Redesigning a minibinder against a PepSY-like protein, one mutation at a time

The target is a beta-lactamase-inhibitor-like PepSY-like domain-containing protein from Methylomonas.

Target sequence: MLALALSGAASQALAQEAPVSDKVRASVLKRHPQATDMQGQLETHFGQQLLEVSFKDAEGQVLHELFRSNGALFTGELVLENPQQVPPMVTETVKANFPDSRIEKAELVVNPNGVGEEYELLIDSANGKWRIAVNDKGEVTSKERR

Starting binder sequence: MTAEEAFKELDRLLKEKGYSPGLRFIAAQLAKELRKRGVSEEDALEVAKELKKNINDPISFYYAVKRLFNPKSAEKVLKEAKQ

Predicted complex (target, then binder):
Amino acid sequence: MLALALSGAASQALAQEAPVSDKVRASVLKRHPQATDMQGQLETHFGQQLLEVSFKDAEGQVLHELFRSNGALFTGELVLENPQQVPPMVTETVKANFPDSRIEKAELVVNPNGVGEEYELLIDSANGKWRIAVNDKGEVTSKERR
Amino acid sequence: MTAEEAFKELDRLLKEKGYSPGLRFIAAQLAKELRKRGVSEEDALEVAKELKKNINDPISFYYAVKRLFNPKSAEKVLKEAKQ
Repeated sequence: MLALALSGAASQALAQEAPVSDKVRASVLKRHPQATDMQGQLETHFGQQLLEVSFKDAEGQVLHELFRSNGALFTGELVLENPQQVPPMVTETVKANFPDSRIEKAELVVNPNGVGEEYELLIDSANGKWRIAVNDKGEVTSKERR
Repeated sequence: MTAEEAFKELDRLLKEKGYSPGLRFIAAQLAKELRKRGVSEEDALEVAKELKKNINDPISFYYAVKRLFNPKSAEKVLKEAKQ
């Protein structure tokens, strides 16, 4: 039986659960020997589809790492735990696009090739709760109600 | 060399290696946090050295910055570095 699946891959905001291969699991454990609860999902960053692996570190913090399809580490998603770590350019962009809003969580995704960066934000606004991306030019590049 | 000079040198190296503005910004905020904490000049220099050790891998660099932002983790790293 041959199933032809035509994906609606135009949606960059959709996350799809995906298996975490032994190679990827070993790579995470090498950097984080106490990692638990590894889960994978496909996400798009910098115009490419990557496997995002979520896991808990030794302190119980949820961390994310991004992997290429061949299992090689691409980069990490860097949780910005402190408001001081969020550049003013990002906070000004959020305020302009979501008046009277709050940033609940911010993550930095760094392109290791030195071309660009992306801020992923969870926003609590009067009009709802949002997951957005802001690039290094201050542009909102994706917006999804959550 | 002063801690201020060491962090300026670190930023020049980060820029030379093509680090993103975001990672450079976070590293600069760490320098401000150390001053707010009242960290000694000697300890601040050691933080800059620890960050520089990781300069060839942006992921390792980020994790080093994260550890050094946490006062307890920073104390542990600095204690080991002085040994």

The structures here are computed models, and every change in binding is likewise a prediction, not a measurement.

The first design carries Ser20Ile/Leu23Val. In the starting binder, Ser20 sits in the loop before helix 2 and hydrogen-bonds to the target's Glu117. Leu23, on helix 2, makes only light contact with the target's Leu78, Leu108, Val110 and Glu117. The pair is predicted to impair binding, so the starting binder remains the working design. The model settles on no reliable pose, leaving no new contacts to read. Isoleucine cannot make serine's side-chain hydrogen bond, which may contribute, but the two mutations cannot be separated.

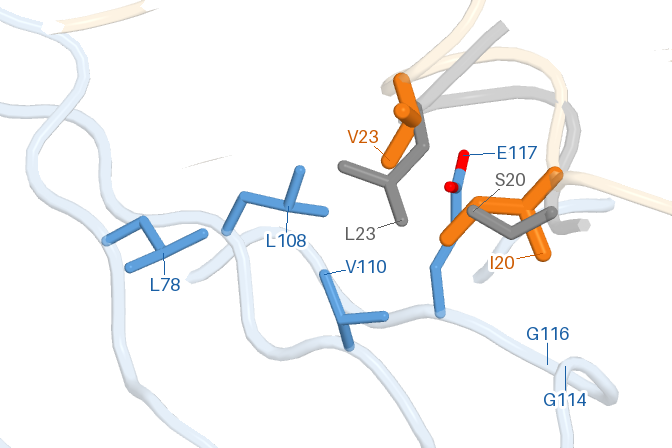
Ser20Ile/Leu23Val near the target's Val110 and Glu117, with old side chains in gray, new ones in orange and target residues in blue. The close-ups each come from a single predicted structure, whose polar contacts are dashed; a bond that most other predictions lack is treated as absent in the text.

Next comes Tyr63Phe, on helix 4. Tyr63 lies against the target's His32 and hydrogen-bonds to its Glu65. Removing the hydroxyl is predicted to impair binding, and the working design stays as it was. Again the pose is too uncertain to interpret. Phenylalanine keeps the aromatic ring, so the lost hydrogen bond to Glu65 is the likeliest cause.

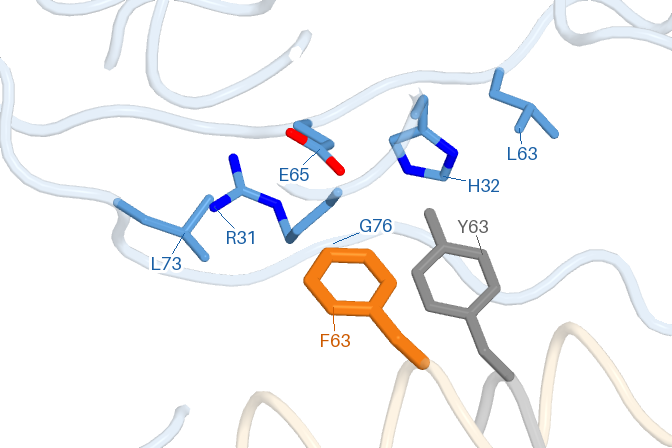
Tyr63Phe beside the target's His32 and Glu65.

Another design combines Ile26Thr/Tyr63Lys. Ile26, on helix 2, rests against the target's Leu80 and Gln85; Tyr63 has the contacts just described. This pair is also predicted to impair binding and is not carried forward. No dependable pose emerges. Lysine's positive charge could in principle suit Glu65, but it lacks tyrosine's aromatic ring, and threonine is less greasy than isoleucine. Either change could be responsible.

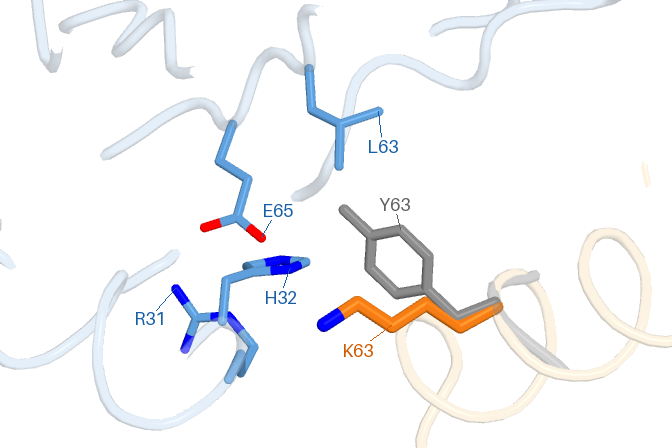
Tyr63Lys laid onto the earlier design's pose, near the target's His32 and Glu65.

Tyr63Leu/Phe69Gln alters helix 4 twice. Besides Tyr63, it replaces Phe69, which sits against the target's Gln85. The design is predicted to impair binding, and the working design is unchanged. The new pose cannot be trusted. Both mutations remove an aromatic ring, and leucine also gives up the hydrogen bond to Glu65, so the loss is plausible but cannot be assigned to one position.

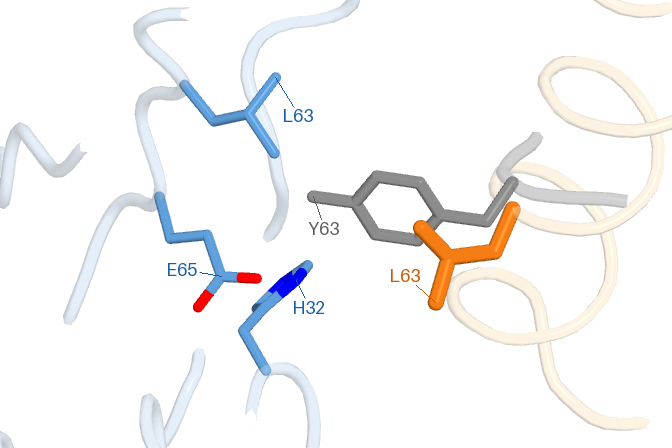
Tyr63Leu laid onto the earlier design's pose, near the target's His32, Leu63 and Glu65.

Phe25Tyr tests helix 2, where Phe25 covers the target's Gln85, Pro87 and Pro88. It is predicted to leave binding about the same, so the working design keeps Phe25. Tyr25 holds all three contacts and adds a hydrogen bond to the backbone of Gln84. Nearby, the binder's Tyr62 trades a hydrogen bond to the backbone of Val79 for one to the backbone of Glu77. The ring probably does most of the work here, with the added hydroxyl bringing little net benefit.

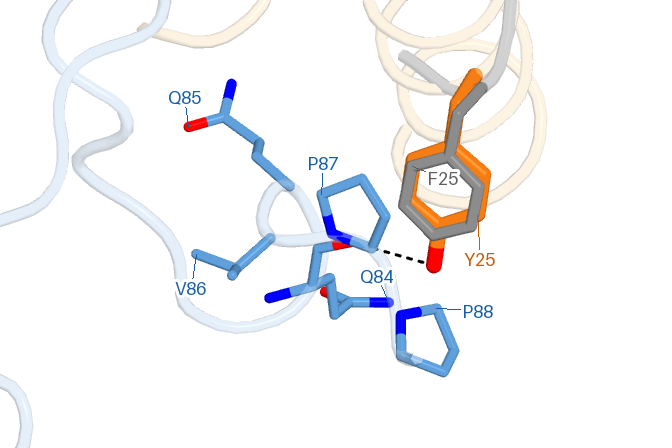
Phe25Tyr against the target's Gln85, Pro87 and Pro88.

Leu23Tyr returns to helix 2, where Leu23 lightly touches Leu78, Leu108, Val110 and Glu117 of the target. The mutation is predicted to impair binding, and it is dropped. The model offers no confident arrangement to inspect. Tyrosine is much larger than leucine, so crowding is one possible explanation.

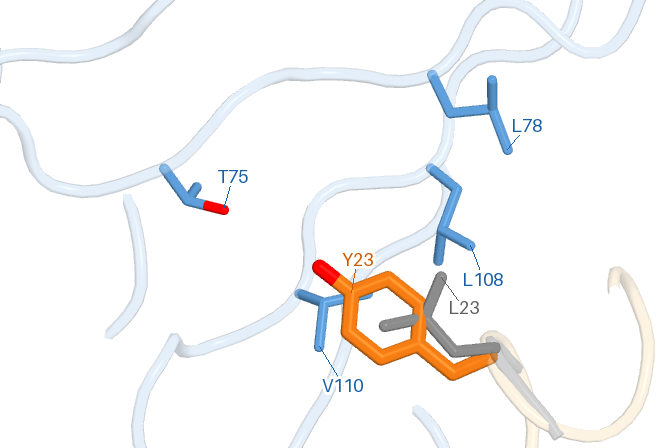
Leu23Tyr near the target's Leu78, Leu108 and Val110.

Tyr62Met changes a helix 4 residue that lies against the target's Leu78 and hydrogen-bonds to the backbone of Val79. The mutation is predicted to improve binding, and Met62 joins the working design. The hydrogen bond is gone, but Met62 now touches Gly76, Glu77 and Leu78. The binder's Tyr63 also gains contact with Glu65, and Lys66 with Leu63 and Leu78. A flexible, nonpolar side chain seems to suit this surface better than a polar-tipped ring.

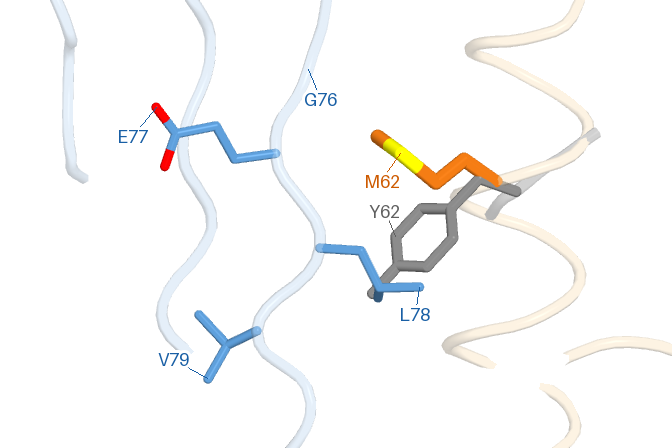
Tyr62Met beside the target's Gly76, Glu77, Leu78 and Val79.

The following design makes Leu23Gln/Phe69Tyr. In the current model, Leu23 contacts the target's Leu108 and Val110, while Phe69 contacts Gln85. Together the mutations are predicted to improve binding, and both are carried forward. Gln23 keeps Val110 but leaves Leu108; Tyr69 keeps Gln85 and reaches Asn82. Ser20 gains contact with Val110, while Met62 loses Gly76. Tyrosine retains the ring and adds a polar group near polar neighbors, which may help, though this design alone cannot divide the credit.

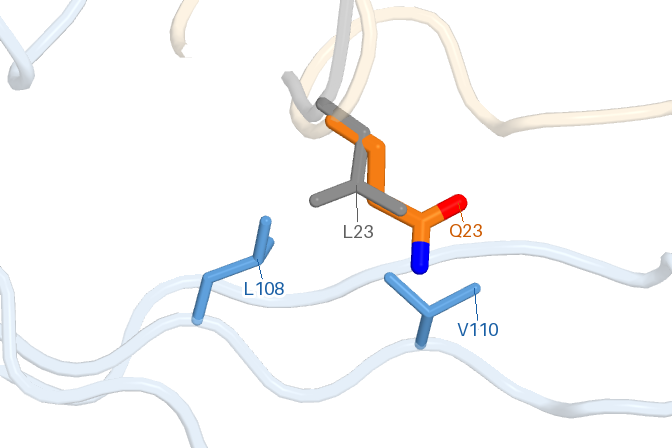
Leu23Gln near the target's Leu108 and Val110.

Gln29Glu/Glu33Asn alters two helix 2 positions. Gln29 hydrogen-bonds to the backbone of the target's Gln84, and Glu33 just grazes Asn82 and Gln84. The pair is predicted to make no clear difference to binding, so neither mutation is kept. Glu29 loses the hydrogen bond and has only slight contact with Gln84; Asn33 touches the same residues as before, and Phe25 gains contact with Val86. This edge may contribute modestly, although one mutation could be masking the other.

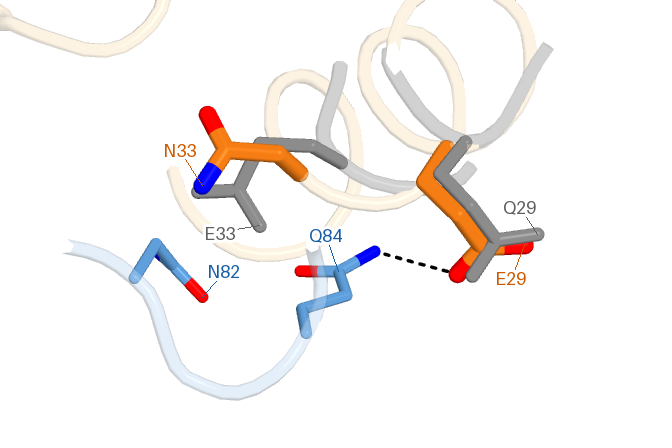
Gln29Glu/Glu33Asn near the target's Asn82 and Gln84.

Lys66Gln, on helix 4, replaces a side chain that rests on the target's Leu63 and Leu78 and forms a salt bridge with Glu81. It is predicted to improve binding, and Gln66 enters the working design. The salt bridge disappears, but Gln66 hydrogen-bonds to the backbone of Val79 and to Gln85. Ile26 loses its contact with Leu78. A neutral, polar side chain appears to fit this spot better than a charged one.

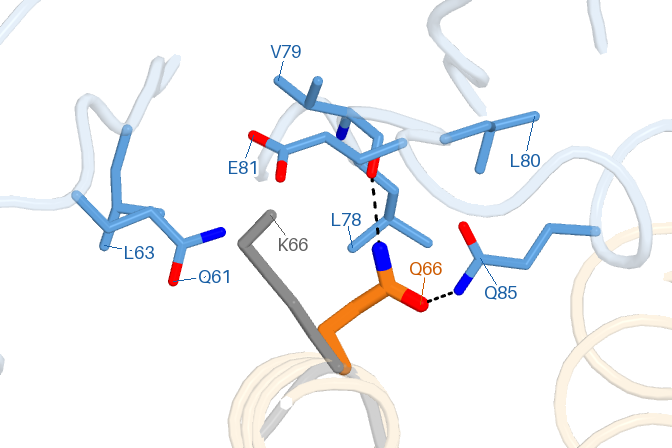
Lys66Gln near the target's Leu78, Val79, Glu81 and Gln85.

Gln23Leu puts the original residue back into the working design, where Gln23 lies against the target's Val110. The reversal is predicted to impair binding severely, and Gln23 stays. Leu23 contacts Leu108, and its backbone hydrogen-bonds to Glu117, but the whole pose shifts: Ser20 leaves Val110 for Glu117, Ile26 swaps Gln85 for Leu78, and Ile59 loses Leu73. With contacts both gained and lost, the list does not fully explain so large a drop. Still, glutamine clearly outranks leucine in this setting.

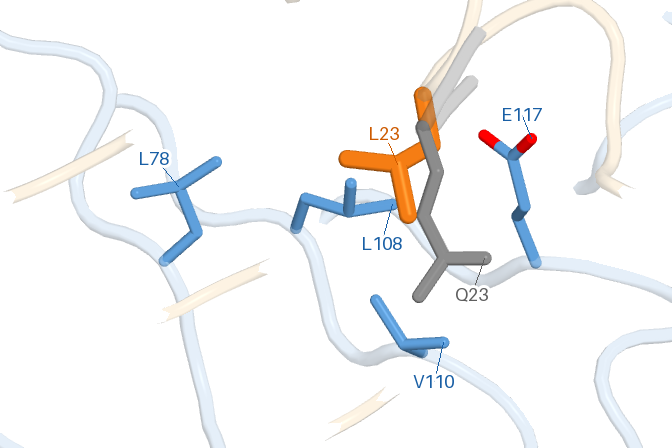
Gln23Leu near the target's Leu78, Leu108, Val110 and Glu117.

Gln23Leu/Gln29Arg repeats that reversal and also changes Gln29, which hydrogen-bonds to the backbone of the target's Gln84. The pair is predicted to impair binding greatly, and the working design holds. Leu23 touches both Leu108 and Val110, and Arg29 keeps the hydrogen bond to the backbone of Gln84. However, Phe25 and Ile26 both lose Gln85. Leu23 alone was already strongly unfavorable, so the share due to arginine remains unknown.

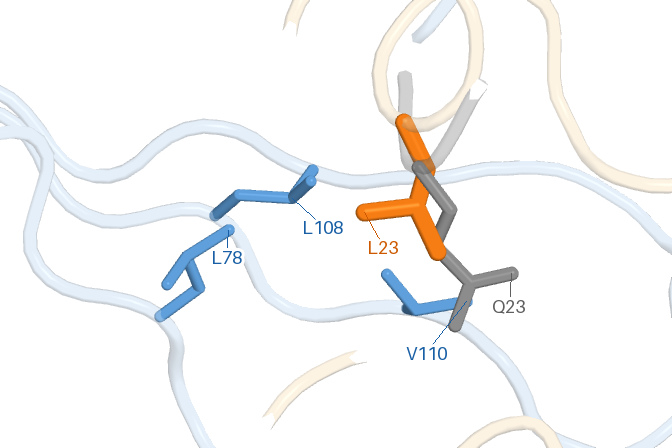
Gln23Leu, from the design that also carries Gln29Arg, near the target's Leu78, Leu108 and Val110.

Gln66Val removes the side chain that hydrogen-bonds to the target's Gln85 and to the backbone of Val79. It is predicted to impair binding, and Gln66 is retained. Val66 rests on Leu78, and Ile26, Ile59 and Met62 pick up contacts with Pro87, Val110 and Leu108, respectively. Yet Ser20 and Gln23 lose Val110, and Gly22 loses its backbone hydrogen bond to Glu117. Valine's side chain cannot hydrogen-bond, which probably matters here.

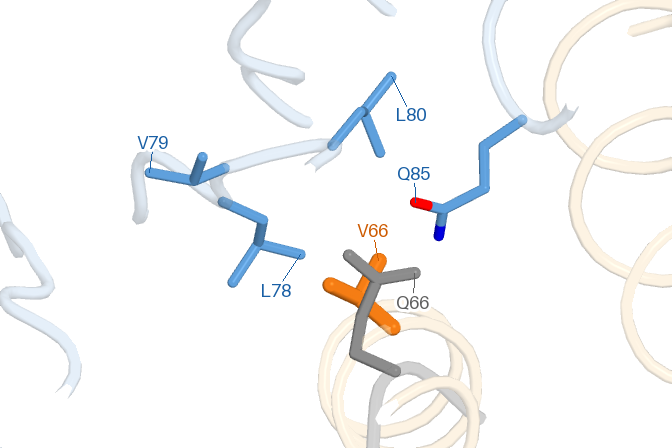
Gln66Val near the target's Leu78, Val79 and Gln85.

Ile26Ala trims a helix 2 side chain that sits against the target's Gln85. It is predicted to leave binding essentially unchanged, and the working design keeps Ile26. Ala26 only brushes Leu78, Leu80 and Gln85. Gln66 loses its hydrogen bond to Gln85, while Gln29 gains contact with Gln85, Ile59 with Gly76, and Tyr63 hydrogen-bonds to the backbone of His64. These gains may offset the smaller side chain.

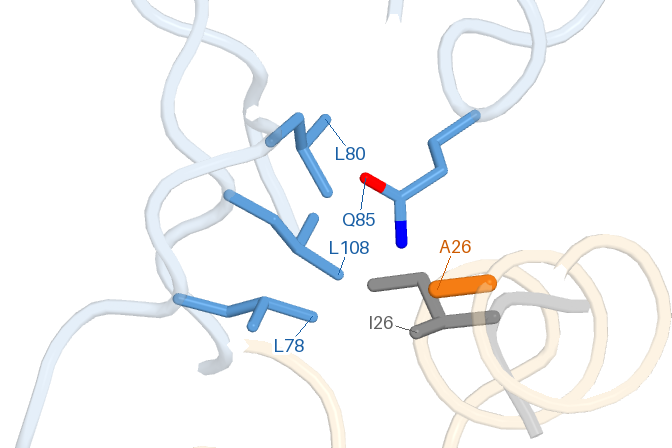
Ile26Ala near the target's Leu78, Leu80 and Gln85.

Ser20Arg revisits the loop, where Ser20 now touches the target's Val110 and hydrogen-bonds to Glu117. The mutation is predicted to impair binding, and Ser20 stays. Arg20 forms a salt bridge with Asp136 and lies against Gly116 and Glu117, but no longer meets Val110; Ile26 also loses Gln85. The added charge finds a partner, so arginine's bulk is the more likely problem.

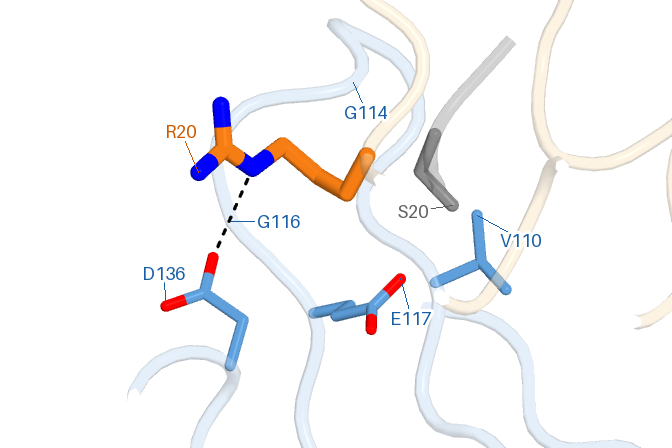
Ser20Arg near the target's Val110, Gly116, Glu117 and Asp136.

Met62Trp enlarges the helix 4 residue that rests on the target's Leu78. It is predicted to impair binding severely, and Met62 remains. Trp62 reaches Leu78, Leu108 and Val110, but Ser20 and Gln23 both lose Val110, and Gly22 loses its backbone hydrogen bond to Glu117. The large ring system probably displaces its neighbors.

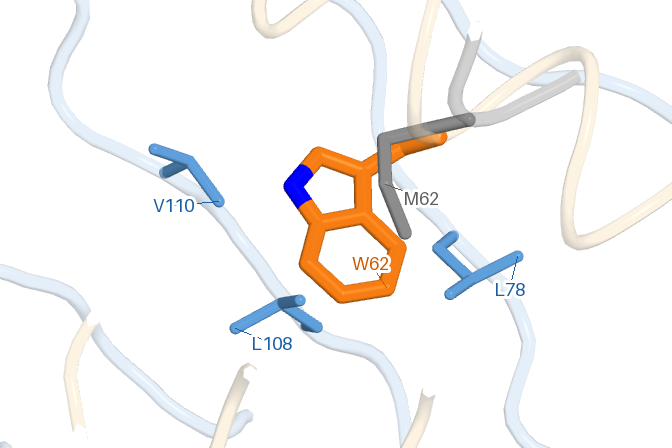
Met62Trp near the target's Leu78, Leu108 and Val110.

Ser20Gly/Gln23Leu removes the side chain that hydrogen-bonds to the target's Glu117 and replaces the glutamine against Val110. The pair is predicted to impair binding, and the working design is unaltered. The backbone of Gly20 hydrogen-bonds to that of Gly114; Leu23 contacts Leu108, and its backbone hydrogen-bonds to Glu117. Gln66 loses Gln85, and Tyr69 loses Asn82. Glycine has no side chain to replace serine's contacts, but Leu23 is unfavorable by itself, so glycine's own effect is unclear.

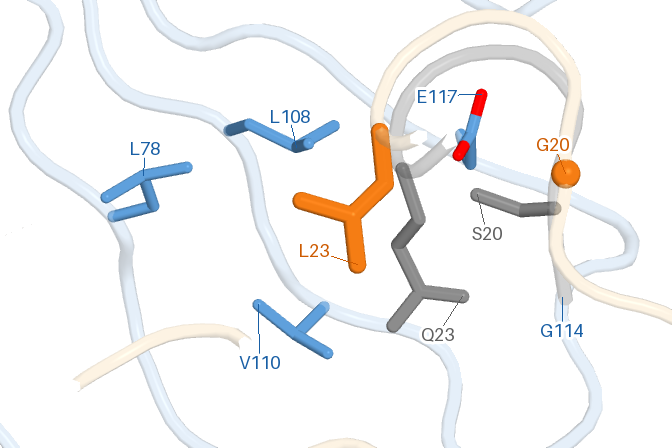
Ser20Gly/Gln23Leu near the target's Leu108, Val110, Gly114 and Glu117.

Gln29Met/Tyr69Val changes the hydrogen bond to the backbone of the target's Gln84 and the ring resting on Asn82 and Gln85. It is predicted to impair binding greatly, and neither mutation is kept. Met29 lies against Gln84 and Gln85, but Val69 scarcely reaches Gln85. Ser20 loses Val110, Gly22 its backbone hydrogen bond to Glu117, and Ile59 its contact with Leu73. Valine's small size may explain the lost coverage, though methionine could share the blame.

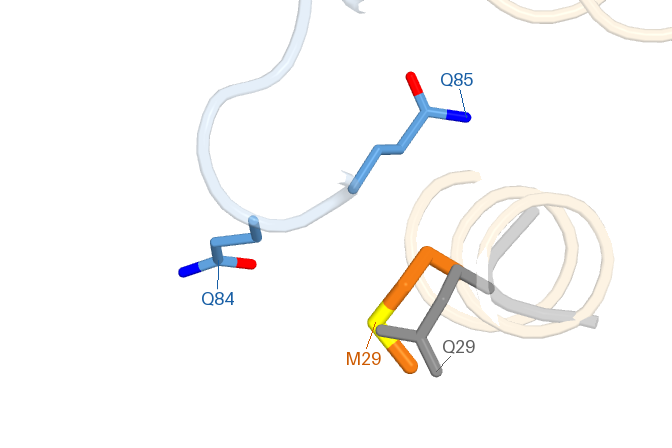
Gln29Met near the target's Gln84 and Gln85.

Ser20His again replaces the loop residue that touches the target's Val110 and hydrogen-bonds to Glu117. It is predicted to impair binding severely, and Ser20 is kept. His20 hydrogen-bonds to the backbones of Gly114 and Gly116 and touches Glu117, but Ser20's contact with Val110 is lost, as is Gln23's. Ile26 leaves Gln85, and Arg67 loses its salt bridge with Glu59. As with arginine, the larger side chain probably disturbs the fit.

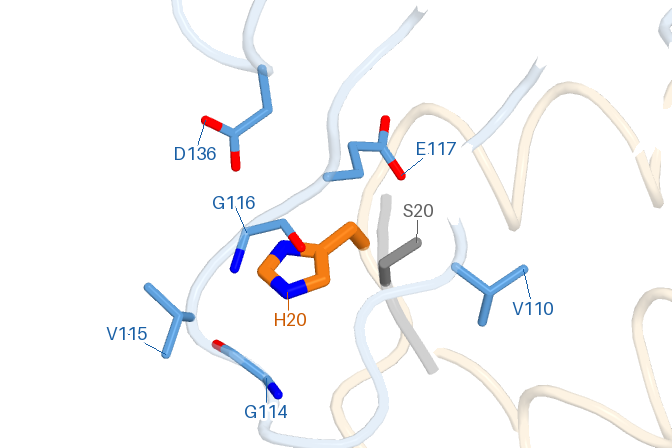
Ser20His near the target's Val110, Gly114, Gly116 and Glu117.

The best design overall therefore carries Leu23Gln, Tyr62Met, Lys66Gln and Phe69Tyr, and is predicted to bind far better than the starting binder.

Final binder sequence: MTAEEAFKELDRLLKEKGYSPGQRFIAAQLAKELRKRGVSEEDALEVAKELKKNINDPISFMYAVQRLYNPKSAEKVLKEAKQ

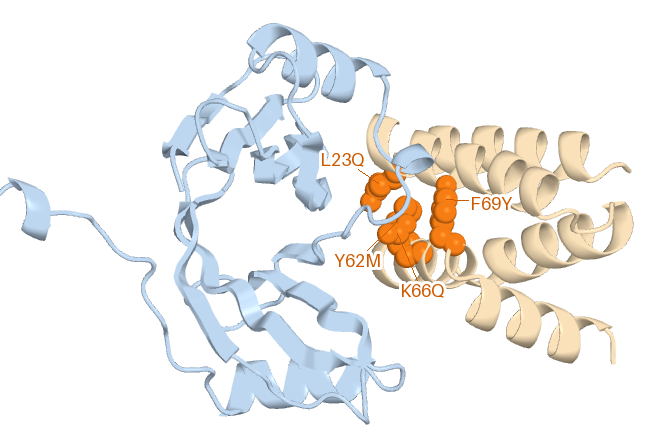
The whole final complex, with the target in pale blue, the binder in pale orange and the side chains that differ from the start as orange spheres.

For this target, the predictions favor a small, polar serine at position 20, near Val110 and Glu117; arginine and histidine both fare worse despite new polar contacts. Position 23 favors glutamine over leucine, although the contacts do not fully show why. Position 62 wants a flexible, nonpolar methionine against Leu78, not tyrosine or the bulkier tryptophan. Position 63 should keep tyrosine's ring and hydroxyl for His32 and Glu65. Position 66 favors a neutral side chain that can hydrogen-bond near Val79 and Gln85, rather than lysine or valine.

Other lessons are looser. An aromatic residue at position 25 covers Gln85 and the nearby prolines, with or without a hydroxyl. Tyrosine at position 69 looks suitable beside Asn82 and Gln85, but every mutation there was paired with another. Position 26 tolerates alanine, while position 29 was never tested alone. Above all, the predictions warn against adding bulk, charge or grease just to gain a contact: several such changes cost the binder contacts elsewhere.